# Substitutions in a minibinder against inorganic pyrophosphatase

The starting design was a 63-residue minibinder that laid two helices against inorganic pyrophosphatase.

Target sequence: MADFNQILTPGDVDAGIINVVNEIPEGSCHKIEWNRKVAAFQLDRVEPAIFAKPTNYGFIPQTLDEDGDELDVLLITRQPLATGVFLEAKVIGVMKFVDDGEVDDKIVCVPADDRDTGNAYNSLADLPANLIKQIEFHFNNYKALKKPGSTKVTHWGDVEEAKEVIRESIKRWNER

Starting binder sequence: GSSPESAAIEEDERIMLEILYLQLERLEEKIANGDSPEEIEAKAEQIRDNIEFALDYLEQKRQ

Modelled complex:
């Protein structure tokens, strides 16, 4: 399998259309991660089922977050998206997030062409409020049974803030 | 009681109950949006499995 970081760019960030590789389907407790070293998806661990991901969870190719991994995304679909599928996604916002004192922001996005929802989601305000509450509670608490207080969602940013986070992560990748 | 250990168990309980409540709200939204019966049943089963996890977790912590 070819390394996604060699075959896919981040996309057209200024247009708000990015490439995303999905790692963890919504509802899964399998912490599946892209392993660049072997160009394969690797199961890191099985989380407690109650902390199953509230959205699909993936990454943007050719980005580098402050924690040394690719920039993460929360991808919103009505049905879970399989591991290893890549797509063009529309940026709708950013979840500003800290894990063990390190910045670990998550880009919130939807498929660029979603005929099930009619492409209705263009910003975080378009999402159901209960979904945002669920995501925030999950990320504030998914480590709490082992490391209470180690994670925090600090705020939710709009599309322009999300693009700035992506641009910084592309810059880190290019300067690696 | 109100020991540090009991307070930690109560906090874990609160967290798990809040997750379950939010998942139930998502299930209700899926029903209102006309998701397929198979998808609705799968989400409901996930919630039931999570309730069982929470009950087992709290039982083990209180031993």
């Amino acid at each position: 399998m070819a390394d996604f970081n060699q075959i896919l760019t981040p996309g057209d960030v200024d247009a708000g259309i990015i490439n995303v590789v999905n790692e963890i389907p919504e509802g899964s407790c399998h912490k599946i991660e892209w392993n660049r070293k072997v160009a394969a998806f690797q199961l890191d661990r099985v989380e407690p089922a109650i902390f199953a991901k509230p959205t699909n969870y993936g990454f943007i190719p050719q980005t580098l977050d402050e924690d040394g991994d690719e920039l993460d995304v929360l991808l919103i679909t009505r049905q879970p998206l399989a591991t290893g599928v890549f797509l063009e996604a529309k940026v709708i916002g950013v979840m500003k997030f800290v894990d063990d004192g390190e910045v670990d922001d998550k880009i919130v996005c939807v498929p660029a062409d979603d005929r099930d929802t009619g492409n209705a989601y263009n910003s975080l305000a378009d999402l159901p409020a209960n979904l945002i509450k669920q995501i925030e509670f999950h990320f504030n608490n998914y480590k709490a049974l082992k490391k209470p207080g180690s994670t925090k969602v600090t705020h939710w940013g709009d599309v322009e803030e999300a693009k700035e986070v992506i641009r910084e992560s592309i810059k880190r990748w290019n300067e690696r | 009681g109100s020991s540090p250990e009991s307070a930690a168990i109560e906090e874990d309980e609160r967290i798990m109950l809040e997750i379950l409540y939010l998942q139930l709200e998502r299930l209700e939204e899926k029903i209102a949006n006309g998701d397929s019966p198979e998808e609705i049943e799968a989400k409901a089963e996930q919630i039931r499995d999570n309730i069982e996890f929470a009950l087992d977790y709290l039982e083990q912590k209180r031993q």

The binder's first helix ran along a target helix, with Ile15, Glu18, Ile19 and Leu22 gathered around the target's Phe137. Both binder helices met a target loop at Ile50, which was surrounded by binder Met16, Ile19, Leu20, Asn50 and Phe53.

All structures and binding changes described here are computational predictions, not observations. Each variant was made from, and compared with, the best design so far, called the template.

## 1. D12N/Y57I

D12N/Y57I was predicted to be an affinity-reducing change. Binder Asp12 and Tyr57, one on each helix, had both rested against target Leu145. The variant could not be placed reliably, so poorer packing there is only a possible cause, and neither substitution can be singled out.

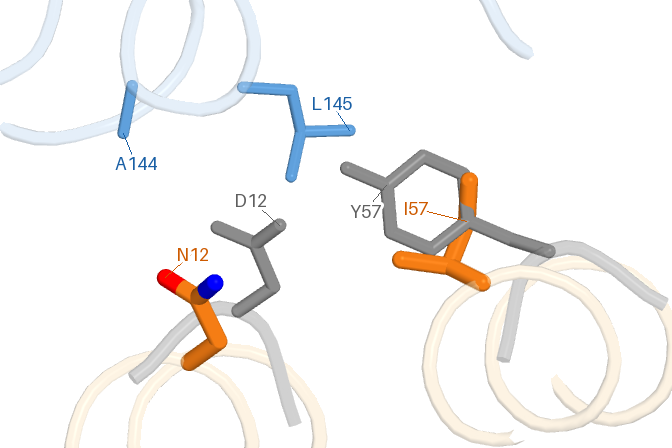
D12N/Y57I near target Ala144 and Leu145, with old side chains in gray, new ones in orange and target residues in blue. These views use one predicted model apiece and draw its polar contacts as dashes; the description keeps to bonds found in a majority of the models.

## 2. R26H

The computed outcome of R26H was no real change in binding. On the first helix, arginine had leaned on target Leu131, whereas histidine met target Gln134. One contact apparently made up for the other, and the template kept arginine.

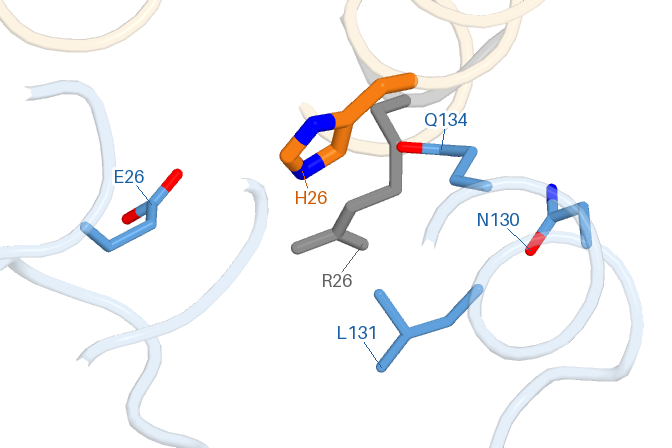
R26H beside target Leu131 and Gln134.

## 3. L22T/E25S

With L22T/E25S, the binder ranked below the template in predicted binding. Its Leu22 had lain against target Lys133, Gln134 and Phe137, while its Glu25 grazed target Asn130. No dependable bound arrangement emerged. Threonine and serine are shorter and less suited to helices, so either could have contributed.

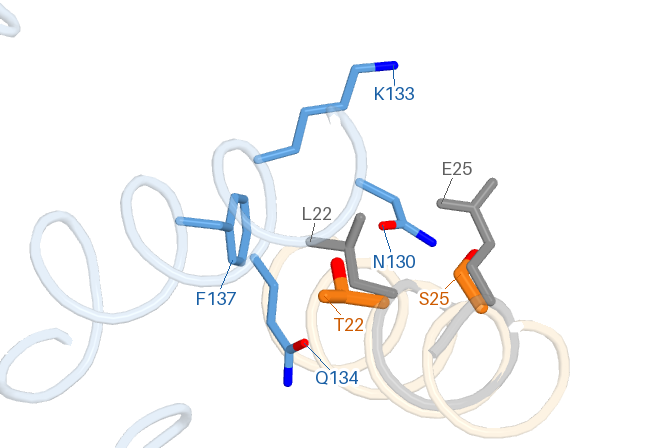
L22T/E25S overlaid on the template's pose, near target Asn130, Lys133, Gln134 and Phe137.

## 4. I19Y/R26Q

In the presence of I19Y/R26Q, modelled binding appeared greatly enhanced. Binder Tyr19 retained isoleucine's contacts with target Ile50, Phe51 and Phe137 and also reached His138, hydrogen bonding to its side chain and backbone. Tyrosine plausibly suited this site by pairing a ring for the nonpolar surface with a hydroxyl for the polar groups beyond.

Binder position 26 traded packing against target Leu131 for a hydrogen bond to Gln134. Elsewhere, binder Gln23 gained a bond to the backbone of target Ile50, while some first-helix packing was lost. Neither substitution was tested alone, so the credit belonged to the pair, which entered the template.

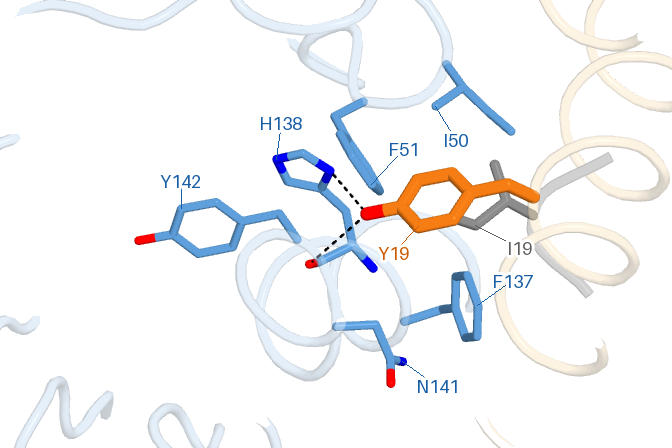
I19Y among target Ile50, Phe51, Phe137 and His138.

## 5. N33Q

The predicted effect of N33Q on binding was neutral. At the end of the first helix, glutamine still touched target Arg78 but lost asparagine's hydrogen bond to it. That peripheral bond seemed to matter little, and the template was unchanged.

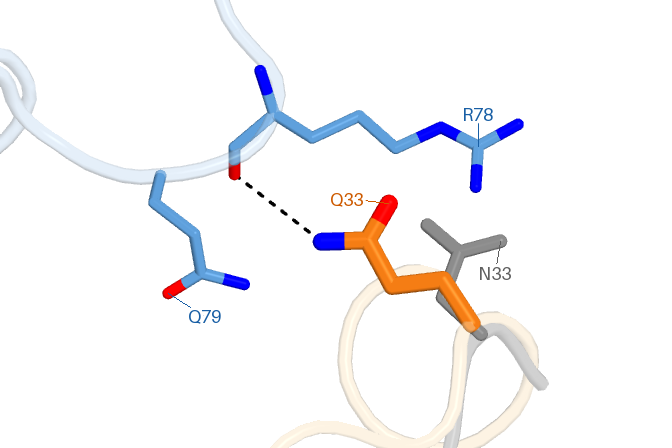
N33Q near target Arg78 and Gln79.

## 6. I15Y/N50V

With I15Y/N50V, predicted binding went down sharply. Binder Ile15 had contacted target Asn141, while binder Asn50 had packed against target Ala49 and Ile50 and hydrogen bonded to the latter's backbone. Valine's side chain cannot make that bond, and tyrosine may have crowded the target helix. Both explanations remained tentative because the variant's placement was uncertain.

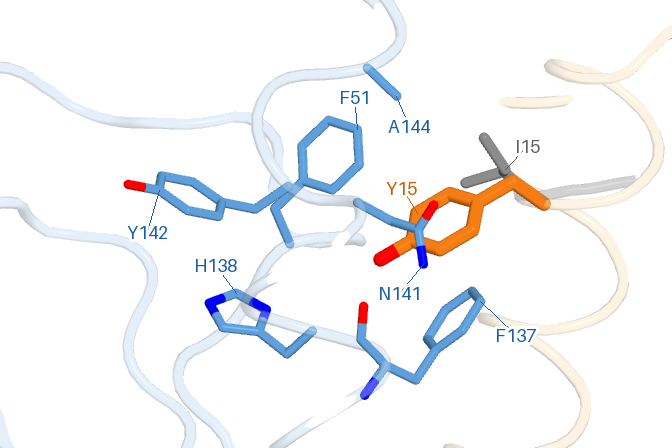
I15Y overlaid on the template's pose, near target Phe137, Asn141 and Ala144.

## 7. Q23H

Q23H was modelled as an affinity-enhancing change. On the first helix, histidine preserved glutamine's hydrogen bond to the backbone of target Ile50 and added packing against that residue, probably the ring's advantage. Binder Glu25 also gained a bond to target Gln134, although binder Leu22 and Gln46 lost their respective contacts with target Phe137 and Gly27. This variant became the template.

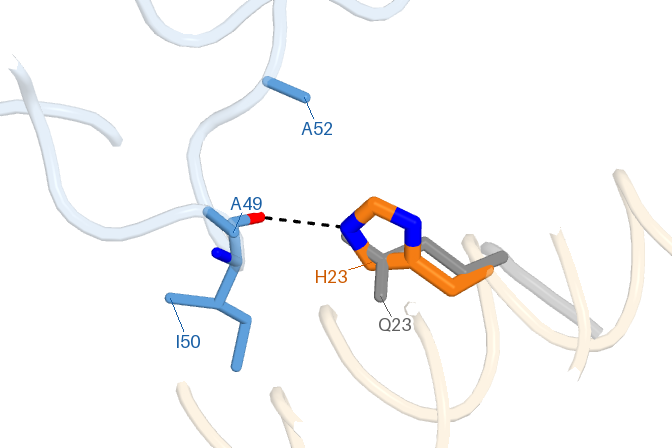
Q23H beside target Ala49, Ile50 and Ala52.

## 8. E39Q

The expected outcome of E39Q was essentially unchanged binding. On the template's second helix, Glu39 had no persistent partner, whereas glutamine hydrogen bonded to target Gln79. Such an outlying bond may merely have replaced one with water. The substitution was not kept.

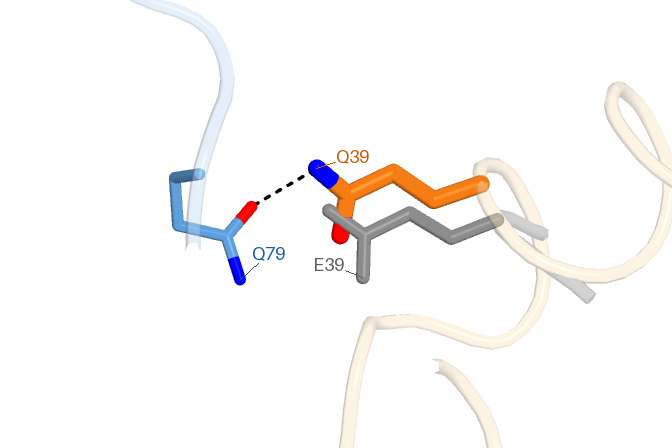
E39Q near target Gln79.

## 9. H23A

With H23A, the binder was predicted to rank below the template. Alanine gave up both the packing and the backbone hydrogen bond at target Ile50, and binder Leu20 lost touch with that residue too. Together with the glutamine comparison, this suggested that position 23 worked best when it supplied both interactions.

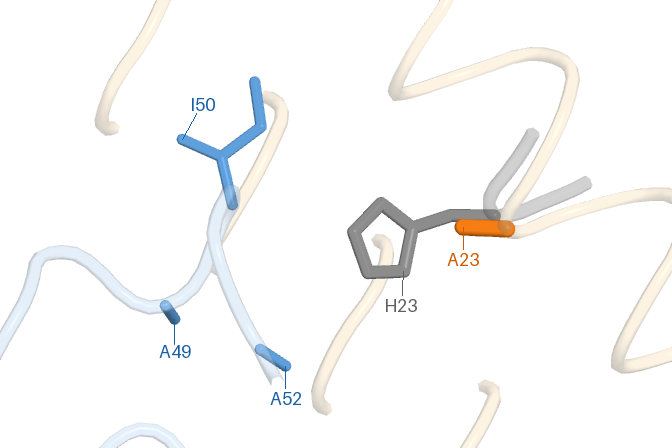
H23A beside target Ala49, Ile50 and Ala52.

## 10. L22Y

In the presence of L22Y, computed binding appeared diminished. Tyrosine kept leucine's contact with target Gln134 and added one with Phe137, but binder Glu25 lost its hydrogen bond to target Gln134. The larger ring may have disturbed its neighbours more than its extra packing repaid.

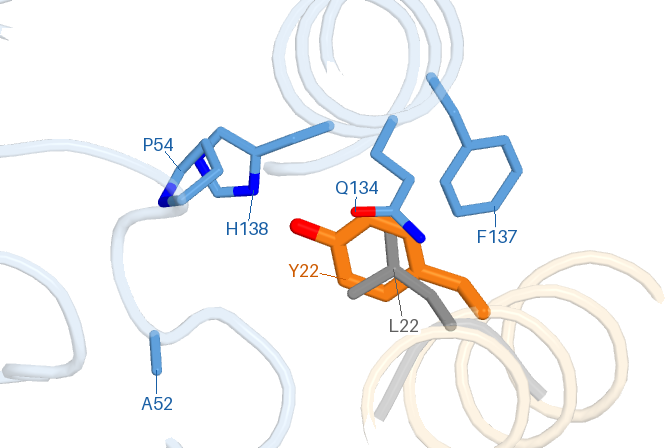
L22Y near target Gln134, Phe137 and His138.

## 11. F53V

The modelled effect of F53V on binding was negative. From the second helix, Phe53 had spanned target Pro48, Ile50 and Leu145, while valine made no lasting contact. It was probably too short for this nonpolar patch, and contacts gained elsewhere did not compensate.

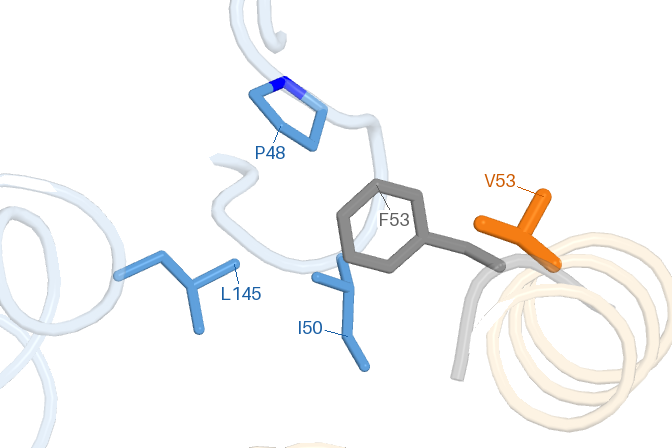
F53V facing target Pro48, Ile50 and Leu145.

## 12. Q26Y/F53A

With Q26Y/F53A, predicted binding fell steeply. Binder Gln26 had only brushed target Pro54 and Gln134, whereas tyrosine lay against Pro128, Asn130, Leu131 and Gln134. Binder Ala53 touched target Ala49 in place of phenylalanine's patch. The binder also shifted, and its Tyr19 lost its hydrogen bonds to target His138. Removing the Phe53 ring plausibly contributed, but the two effects could not be separated.

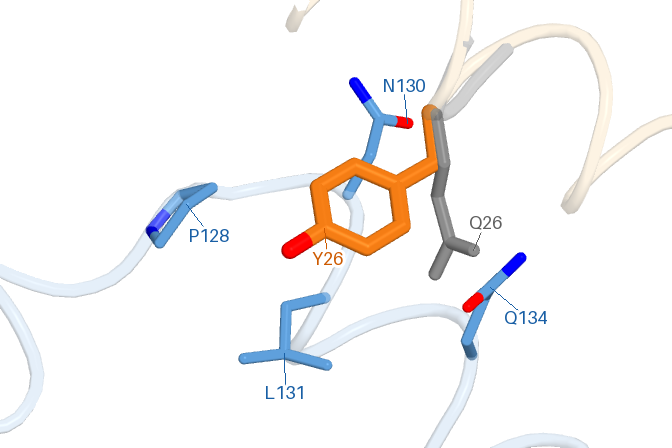
Q26Y near target Pro128, Asn130, Leu131 and Gln134, with the template overlaid on the variant's pose.

## 13. F53H

F53H was computed to reduce affinity. Histidine still reached target Pro48, but not Ile50 or Leu145. A smaller, more polar ring seemed insufficient, which agreed with the valine result in pointing to a need for nonpolar bulk.

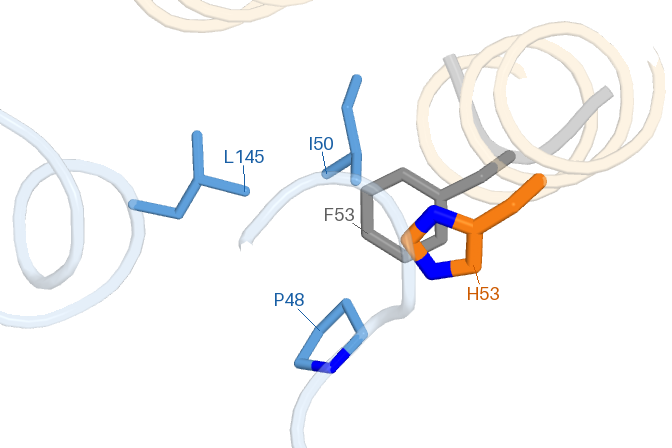
F53H facing target Pro48, Ile50 and Leu145.

## 14. M16L

The predicted outcome of M16L was a gain in binding. Both side chains reached target Leu145 from the first helix, so the contacts did not explain the difference. Leucine's lower flexibility may have helped. The substitution joined the template.

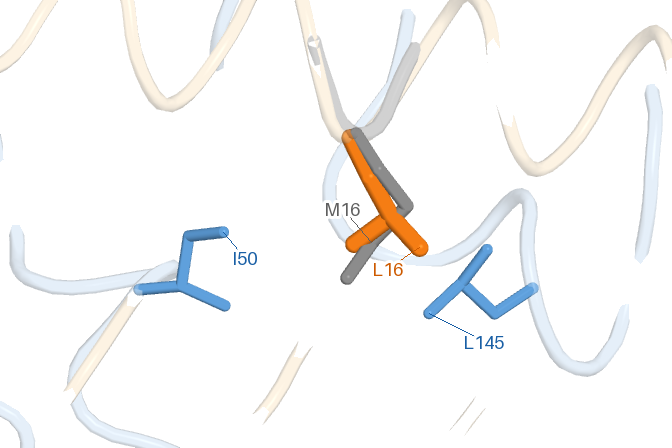
M16L near target Ile50 and Leu145.

## 15. D35Q

With D35Q, the binder ranked alongside the template in predicted binding. In the loop between its helices, Asp35 had no regular target contact, and glutamine only skimmed target Arg78 and Gln79, probably too lightly to matter. Aspartate stayed.

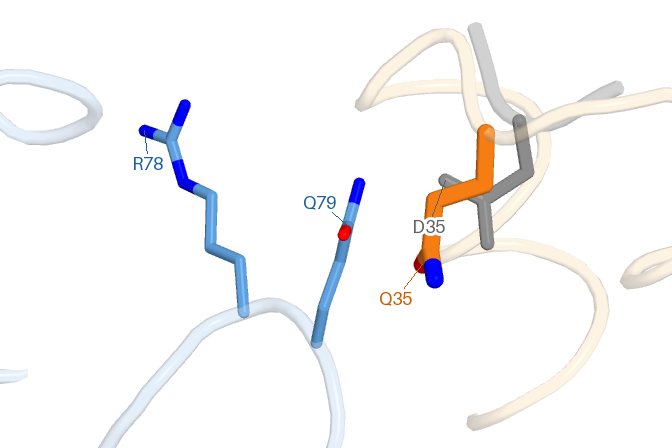
D35Q near target Arg78 and Gln79.

## 16. E29S

In the presence of E29S, modelled binding appeared unaffected. Late in the first helix, serine lost glutamate's hydrogen bonds to target Asn130 and Gln134. Competition from water may have limited their worth. The template kept glutamate.

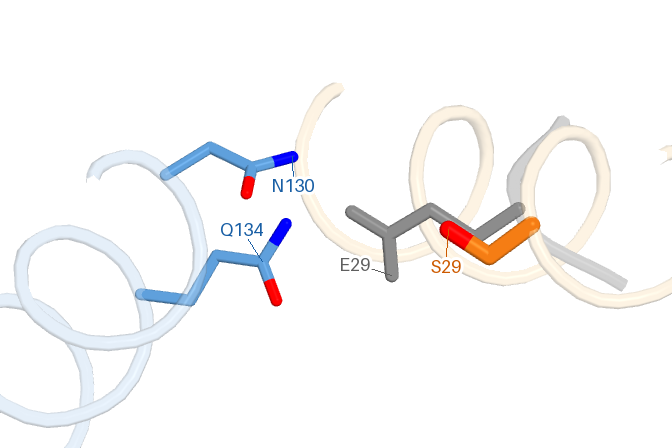
E29S near target Asn130 and Gln134.

## What the predictions favored

The best design carried M16L/I19Y/Q23H/R26Q. It ranked far above the start in predicted binding, with a confidently modelled interface.

Final binder sequence: GSSPESAAIEEDERILLEYLYLHLEQLEEKIANGDSPEEIEAKAEQIRDNIEFALDYLEQKRQ

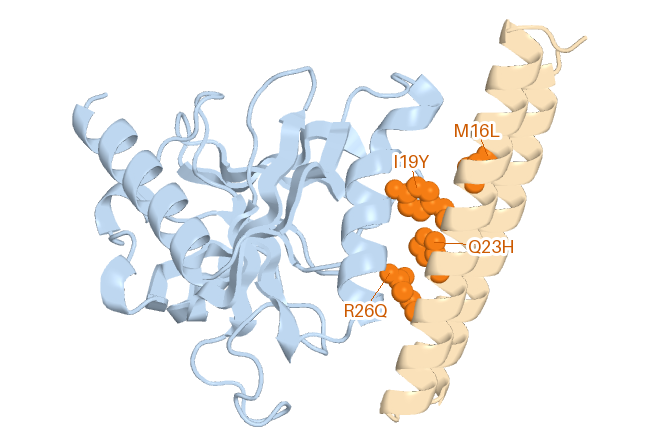
The final complex, with the target in pale blue, the binder in pale orange and the M16L/I19Y/Q23H/R26Q side chains as orange spheres.

The predictions favored a binder that enclosed target Ile50 with nonpolar side chains while hydrogen bonding to its backbone. Binder Leu20 and the large Phe53 ring supplied packing, and binder His23 and Asn50 both packed and bonded. Along the target helix, they favored binder Tyr19, introduced together with Gln26 and reaching target Phe137 and His138, plus leucines at binder positions 16 and 22.

Changes to outlying polar contacts at binder positions 29, 33, 35 and 39 made little computed difference. The predictions argued against a smaller or more polar side chain at binder position 53, alanine at 23 and tyrosine at 22. They also disfavored D12N/Y57I, L22T/E25S and especially I15Y/N50V and Q26Y/F53A, each judged only as a pair.